User: The target is TsaE, a tRNA threonylcarbamoyladenosine biosynthesis protein from Geobacteraceae: MSRVQITTGSSQETEELGACLGSLLKPGAFLALQGDLGGGKTCLTRGVVAALAPQSADHVASPTYAIMNSYPGNTPVYHFDFYRLRGDDDIAELGFEEYFHGDGVCVVEWSERLEELLPDDALTLLFEYGEDNQRRITITSSGQKSDMVLEQLSETFKKQKKL

The starting design is a 78-residue minibinder: MRILFKLTFESESGELSTTIYLVEADEGIDVEELREMEPEELLKYIMENFEEIRENEISEKILAGGDELVDYEVREVR

Folding the sequences together gives this model.
Amino acid sequence: MSRVQITTGSSQETEELGACLGSLLKPGAFLALQGDLGGGKTCLTRGVVAALAPQSADHVASPTYAIMNSYPGNTPVYHFDFYRLRGDDDIAELGFEEYFHGDGVCVVEWSERLEELLPDDALTLLFEYGEDNQRRITITSSGQKSDMVLEQLSETFKKQKKL
Amino acid sequence: MRILFKLTFESESGELSTTIYLVEADEGIDVEELREMEPEELLKYIMENFEEIRENEISEKILAGGDELVDYEVREVR
Repeated sequence: MSRVQITTGSSQETEELGACLGSLLKPGAFLALQGDLGGGKTCLTRGVVAALAPQSADHVASPTYAIMNSYPGNTPVYHFDFYRLRGDDDIAELGFEEYFHGDGVCVVEWSERLEELLPDDALTLLFEYGEDNQRRITITSSGQKSDMVLEQLSETFKKQKKL
Repeated sequence: MRILFKLTFESESGELSTTIYLVEADEGIDVEELREMEPEELLKYIMENFEEIRENEISEKILAGGDELVDYEVREVR
């Protein structure tokens, strides 16, 4: 398991982080977005969609009452918000597991609703306020594929930002 | 009761996207009747009867983009 902390100073920088991350993701990747900064999560998600499904980037919004919205592309992005779900039993009943290991990338808000259905190999992104308008994003990998993505992200983002 | 709406939209370029809503609903709603509607009828019904869907930013973007509902699944969820 690896951990990287990245600070962004604006919504645009958070979106750029998302695009950089998205360019490194493969089908079956799972991003768990955590923290109380909804705007930052949406900005990052828009970046990921811009990299993987660019025709859909302008449609990205907080899913809130939509449990899932898909963004078609060469690598589709499945954006989930599990706030309204009760836990693993709802996820299993609704058949969402097939997305977690399927042909696209899952970006999941309120992944805390999952326990045993949470993929073993995932990237967890914790969003916190920093000073002023900064956001502190702590990214944790939990498996081999996510470890490799996180290492590549750290190298690529250092070259662009020096943060 | 809870109702799942799985909505498949087609863009002008022919790409398909899916949006899934889960809403609380009155027990008087007949899910079998909803399943028999044409897609245009179902979309109108949903927008008229579920404020949380009608006022959702994703729904607004889909409708403003001219995407067309071309398929759907409706089912009751316990």

Where does it sit?

Expert: The binder's second strand pairs with the target strand running from Ile67 to Ser70. Nearby, the target offers a loop around Tyr65 and a nonpolar patch including Leu94 and Phe96. All structures and binding changes here are computed, not measured. Each trial is compared with the best design so far, called the template.

User: Does the I58H variant enhance binding to the target?

Expert: No, predicted binding is essentially unaltered. In the binder's fourth helix, Ile58 rests against target Pro63 and Asn69. Histidine keeps Asn69, trades Pro63 for Tyr71 and hydrogen-bonds to the target's His59 backbone. The exchange appears to be even, and the template stays.

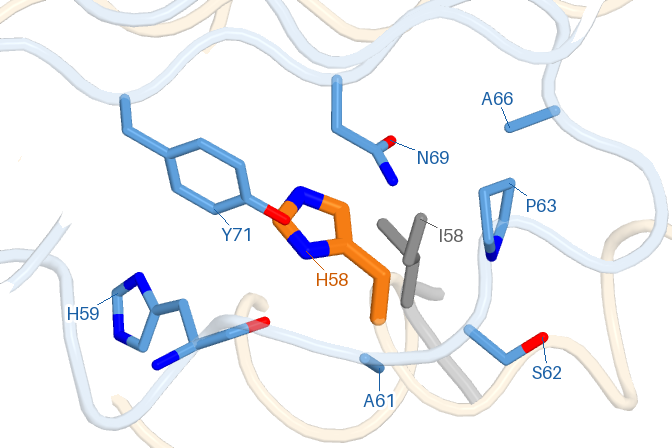
Binder replacement I58H, old side chain gray and new orange, with target residues including His59, Pro63, Asn69 and Tyr71 in blue. Here and below, any dashes link polar atoms that lie close in one sampled model; the discussion ignores those that don't recur across predictions.

User: Is Y21I with E24Y worth making?

Expert: Not for binding; no change is expected. Both lie in the binder's second strand. Tyr21 contacts target Tyr65 and Ala66, whereas isoleucine keeps only Ala66. Binder Glu24 has no stable partner, and tyrosine there just grazes target Arg84. Elsewhere, the binder's fourth helix loses contacts while its Arg75 gains a salt bridge to target Glu93. Neither replacement is kept.

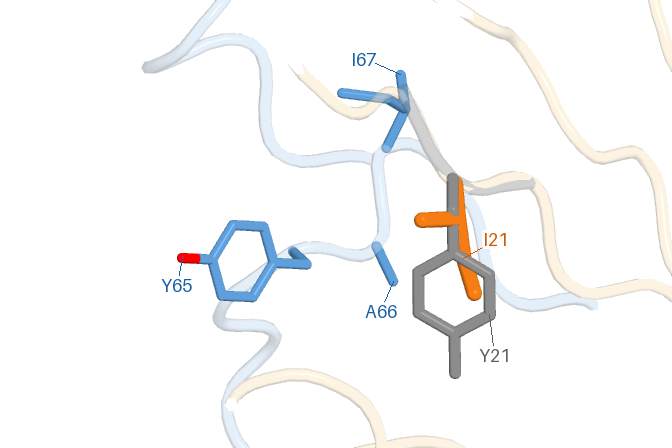
Binder replacement Y21I beside target Tyr65, Ala66 and Ile67.

User: What is the predicted effect of K61N with R75H?

Expert: None. Binder Lys61, in the fourth helix, touches target His59 and hydrogen-bonds to the backbone of Asp58 and Val60. Binder Arg75, in the third strand, bonds to the target's Glu93 backbone. Neither new residue holds a contact, though binder Arg78 gains a salt bridge to that glutamate. The original bonds seem replaceable, and the template stands.

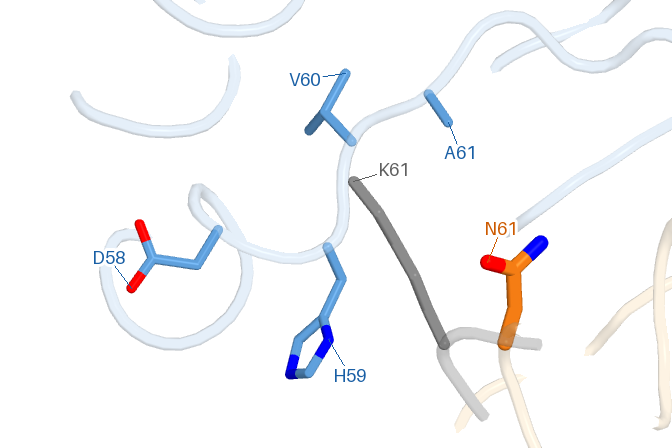
Binder replacement K61N with target Asp58, His59, Val60 and Ala61.

User: Does E15L represent an improvement?

Expert: Yes, a predicted improvement. Glu15, in the binder's second strand, lies against target Pro72, and leucine reaches target Gln55 as well. A nonpolar side chain plausibly suits the proline ring better than a charged one. Binder Glu57 also shifts from target Ala61 to hydrogen bonds with Thr64 and the Tyr65 backbone, which may contribute. E15L enters the template.

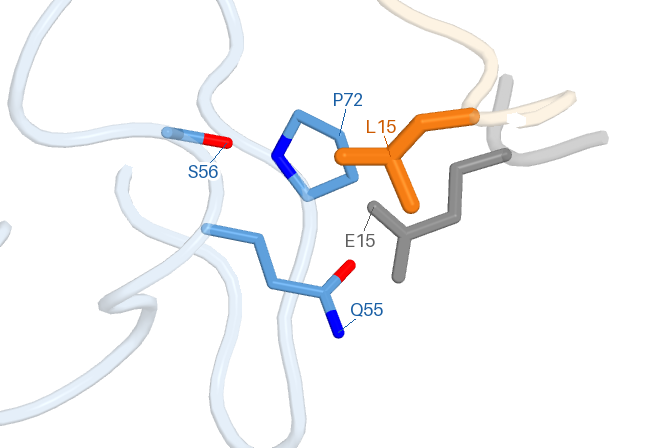
Binder replacement E15L with target Gln55, Ser56 and Pro72.

User: Does N56D with K61I enhance binding?

Expert: Yes, it enhances predicted binding. Binder Asn56, in a loop, leans on target Tyr65; aspartate keeps that contact and adds a hydrogen bond to its backbone. Binder Lys61 only skims target Asn69 in this template, while isoleucine settles against target His59. Binder Glu57 returns to target Ala61. Either the new bond or the nonpolar contact could explain the gain, and both replacements join the template.

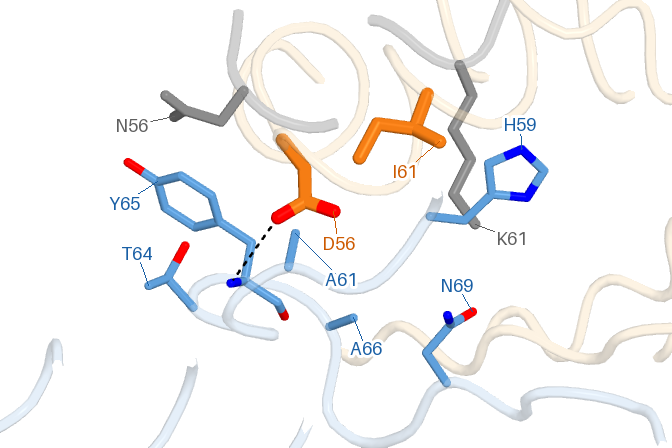
Binder replacements N56D and K61I with target residues including His59, Tyr65 and Asn69.

User: What about L4Y? Worth it?

Expert: Not for binding, which is expected to stay level. Leu4, in the binder's first strand, meets target Leu94, and tyrosine does the same. The larger ring finds no further partner, so leucine stays.

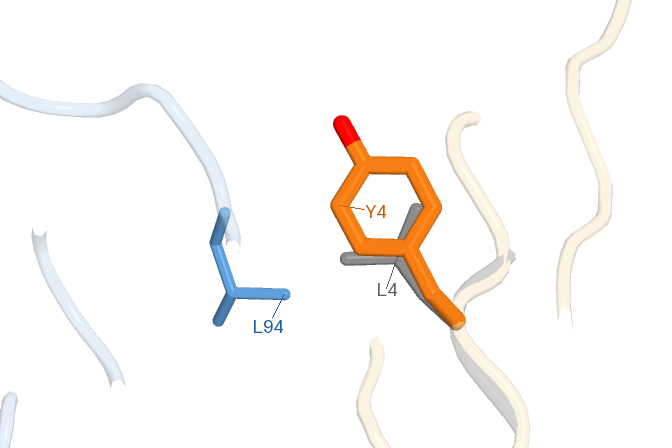
Binder replacement L4Y beside target Leu94.

User: Give me the predicted effect of L4Y with E57A.

Expert: None. Binder Tyr4 again meets target Leu94. In the binder's fourth helix, Glu57 rests on target Ala61, while alanine only brushes Ala61, Ser62 and Thr64. Binder Asp56 gains hydrogen bonds to the target backbone at Thr64 and Ala66, perhaps offsetting the lighter contact. The template is unchanged.

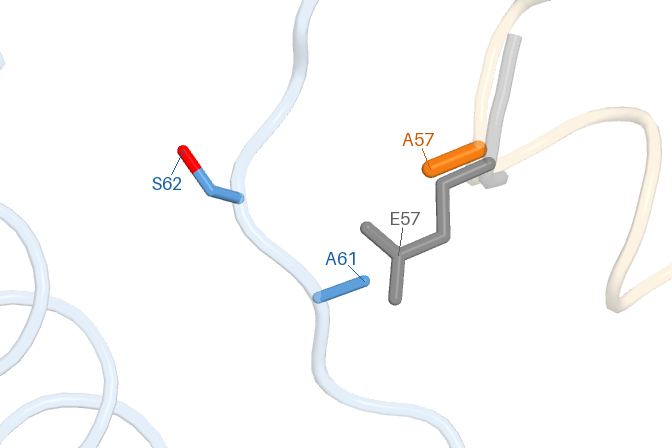
Binder replacement E57A near target Ala61 and Ser62.

User: Is I29V with L43H an improvement?

Expert: No, modelled binding is neither better nor worse. Binder position 29 is in a loop and position 43 in the second helix, and neither engages the target before or after. A new contact between binder Val77 and target Glu93 brings no evident benefit. Neither replacement is kept.

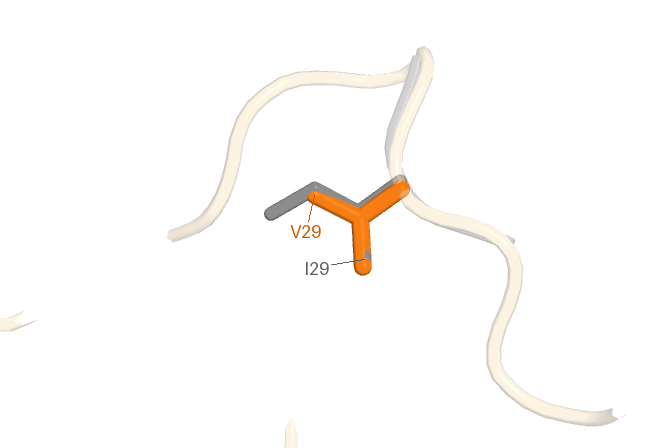
Binder replacement I29V, with no target residue close enough to draw.

User: Does R78K enhance binding?

Expert: No, computed binding is about the same. Arg78, the binder's last residue, hydrogen-bonds through its backbone to target Arg86. Lysine keeps the charge but has no lasting contact, suggesting that this terminal bond contributes little. Arginine stays.

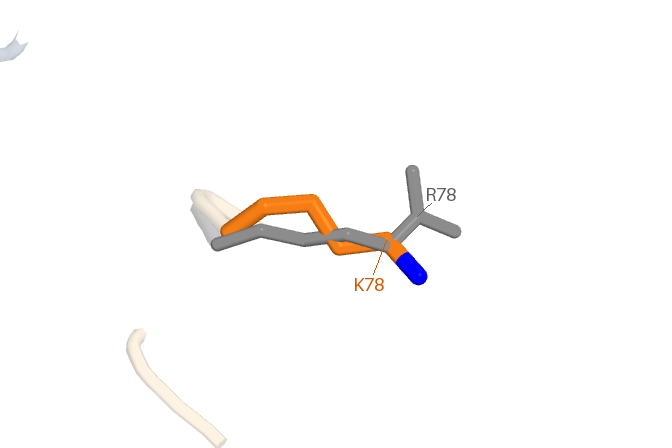
Binder replacement R78K, with no target residue near enough to show.

User: Would L16T with I20W be worthwhile?

Expert: Probably not; binding is predicted to fall. Both are in the binder's second strand, where position 16 grazes target Pro72 either way. Binder Ile20 pairs with the backbone of target Ile67 and Met68 and nestles against Met68 and Phe96. Tryptophan keeps all this and adds packing against Ile67, but binder Ser17 loses target Pro72 and binder Thr18 loses target Met68. The bulky ring may displace the strand, though its effect is not isolated. The pair is dropped.

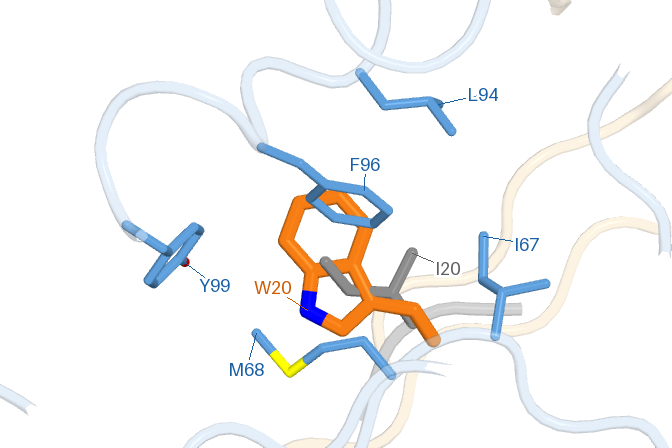
Binder replacement I20W with target Ile67, Met68, Leu94, Phe96 and Tyr99.

User: Briefly, what is the consequence of L15F with I20R?

Expert: A large predicted decline. At binder position 15, phenylalanine adds target Ser56 and His59 to leucine's contacts. Binder Arg20 keeps isoleucine's contacts and hydrogen-bonds to target Tyr99. However, binder Ser17 and Thr18 again lose their packing, and Thr18 also loses a hydrogen bond to target Ser70. A charge beside target Met68 and Phe96 is plausibly costly, although either replacement could contribute. The template stands.

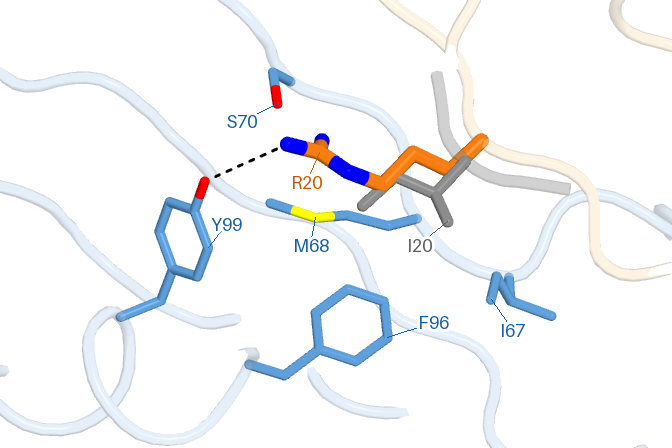
Binder replacement I20R with target Ile67, Met68, Ser70, Phe96 and Tyr99.

User: Does M1P improve on the template?

Expert: No, predicted binding is neither better nor worse. Met1 begins the binder's first strand and has no steady hold on the target, nor does proline. The chain end probably tolerates proline's restricted backbone, but methionine stays.

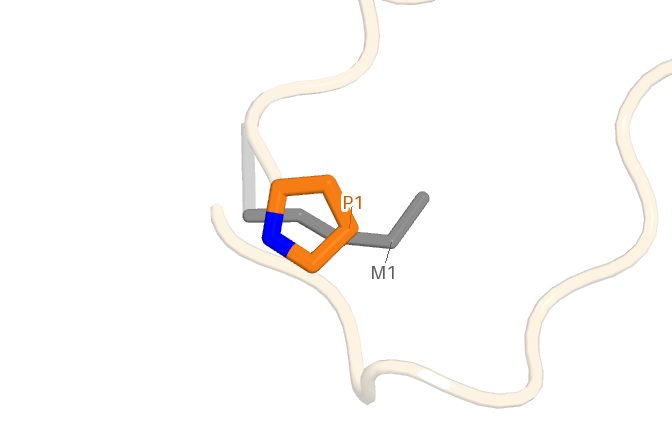
Binder replacement M1P, with no target residue within drawing range.

User: Does I62N enhance binding?

Expert: No, binding is expected to be much the same. Ile62, in the binder's fourth helix, makes only glancing contact with target Asn69, and the new asparagine makes no consistent contact. There seems to be little to lose here, and the template remains.

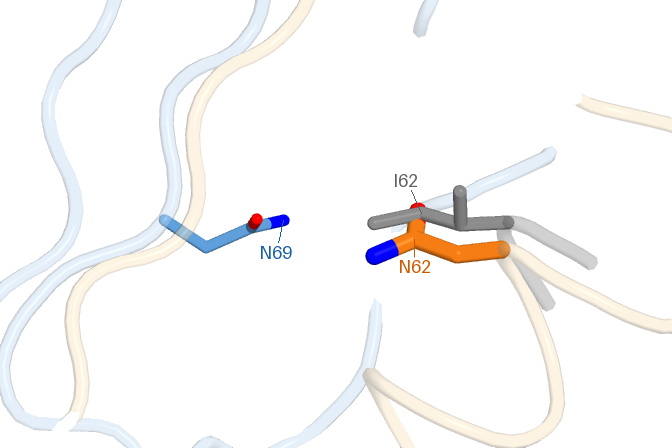
Binder replacement I62N near target Asn69.

User: Is L22F worth it?

Expert: Probably not; weaker binding is predicted. Leu22, in the binder's second strand, sits against target Ile67 and hydrogen-bonds through its backbone to target Arg84. Phenylalanine keeps both and reaches target Leu85 and Leu94, while binder Arg78 loses its bond to target Arg86. That bond seemed dispensable with R78K, so the contacts do not readily explain the decline. The ring may simply fit less well, and leucine stays.

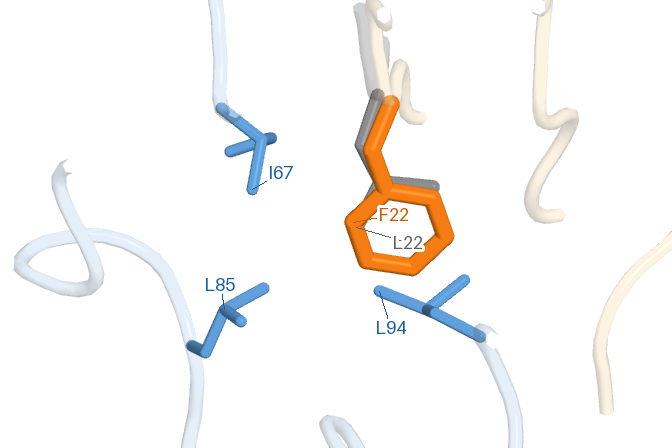
Binder replacement L22F with target Ile67, Leu85 and Leu94.

User: Sum up L16I with L22P.

Expert: A steep predicted decline. Binder position 16 still just brushes target Pro72. Binder Pro22 keeps leucine's contact with target Ile67, but its backbone bonds to target Tyr65 instead of Arg84. Proline lacks an amide hydrogen and fits strands poorly, so distortion of the pairing strand is a likely cause, though not an isolated one. Neither replacement is kept.

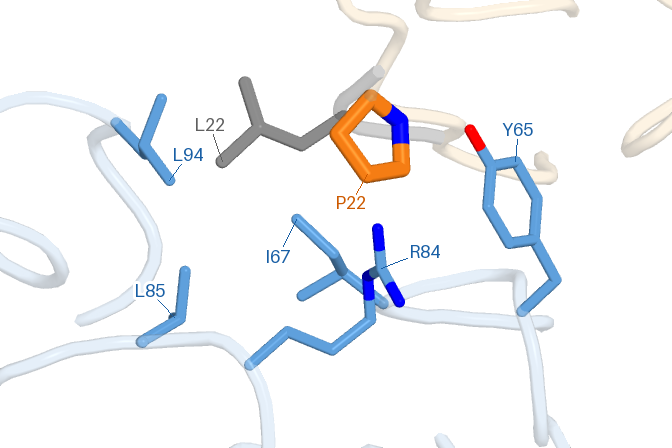
Binder replacement L22P with target Tyr65, Ile67, Arg84, Leu85 and Leu94.

User: Does L4E with T18N represent an improvement?

Expert: No, computed binding holds about level. Glutamate at binder position 4 touches target Leu94 as leucine does. In the binder's second strand, asparagine gives up Thr18's contact with target Met68 but preserves its backbone hydrogen bonds to target Ser70. The backbone may matter more here than the side chain. The template is unchanged.

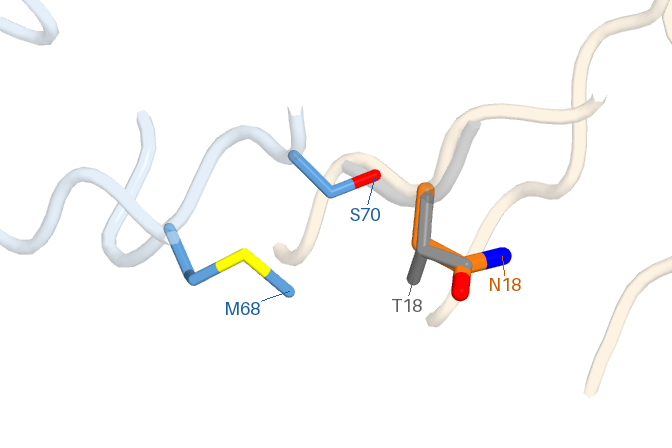
Binder replacement T18N beside target Met68 and Ser70.

User: Does L16F enhance binding?

Expert: No, modelled binding is essentially unaltered, so leucine stays. Either side chain at binder position 16 scarcely reaches target Pro72. This tolerance hints that I20W and L22P drive the declines in their pairs, although those trials place different residues at position 16.

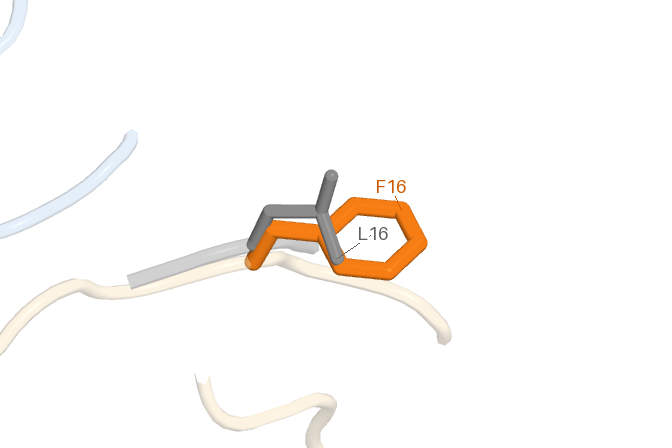
Binder replacement L16F, with no target residue close enough to show.

User: How about Y21I by itself? Worth it?

Expert: Probably not; binding is predicted to fall sharply. Binder Tyr21 lies against target Tyr65 and Ala66, which isoleucine hardly reaches. Binder Ile58 and Ile61 also lose target Asn69 and His59, respectively, so the ring may help seat the fourth helix. Yet Y21I with E24Y is neutral on the starting design. Its cost apparently depends on context: either E24Y compensates, or this template relies more on the tyrosine. Tyr21 stays.

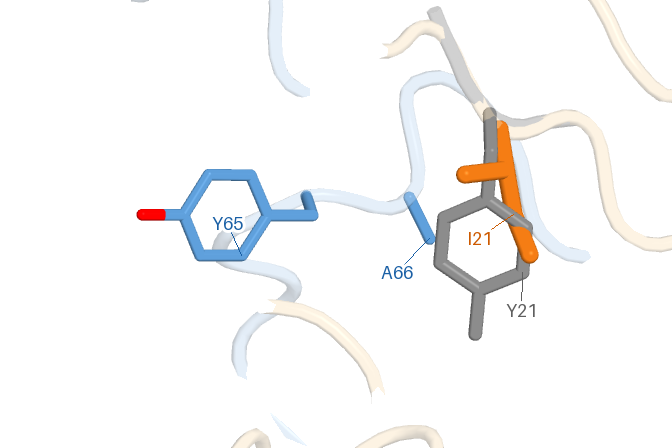
Binder replacement Y21I beside target Tyr65 and Ala66.

User: Which design is best overall?

Expert: The template carrying E15L, N56D and K61I, which has a confidently modelled interface and is predicted to bind far better than the start: MRILFKLTFESESGLLSTTIYLVEADEGIDVEELREMEPEELLKYIMENFEEIREDEISEIILAGGDELVDYEVREVR

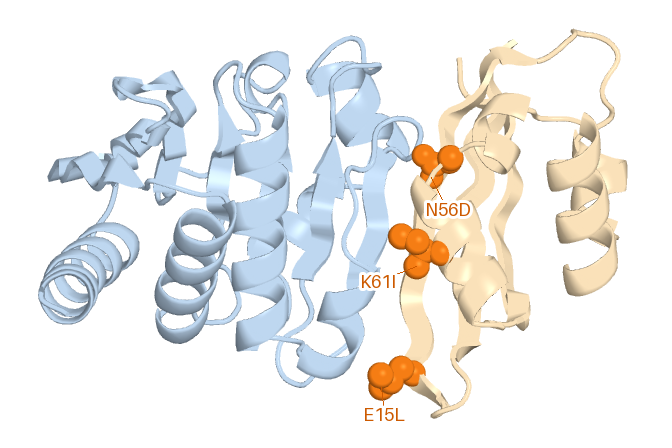
The final complex, with the target pale blue, the binder pale orange and side chains that differ from the start as orange spheres.

User: What does this target want from a binder?

Expert: The predictions favor a strand paired with the target backbone from Ile67 to Ser70, through binder positions 18 and 20. Along it, they favor medium-sized nonpolar side chains: Leu15 against target Gln55 and Pro72, Ile20 against target Met68 and Phe96, and Leu22 against target Ile67. In the final design they also favor aromatic Tyr21 against target Tyr65 and Ala66. Binder Asp56 and Ile61 are favored as a pair, offering a hydrogen-bond acceptor to the target's Tyr65 backbone and a nonpolar surface to its His59.

They argue against phenylalanine at binder position 22 and against Y21I alone. From paired replacements, they also caution against tryptophan or arginine at 20 and proline at 22. Binder positions 4, 62 and the chain ends appear tolerant. Extra contacts do not guarantee better predicted binding, especially when neighboring strand residues lose theirs.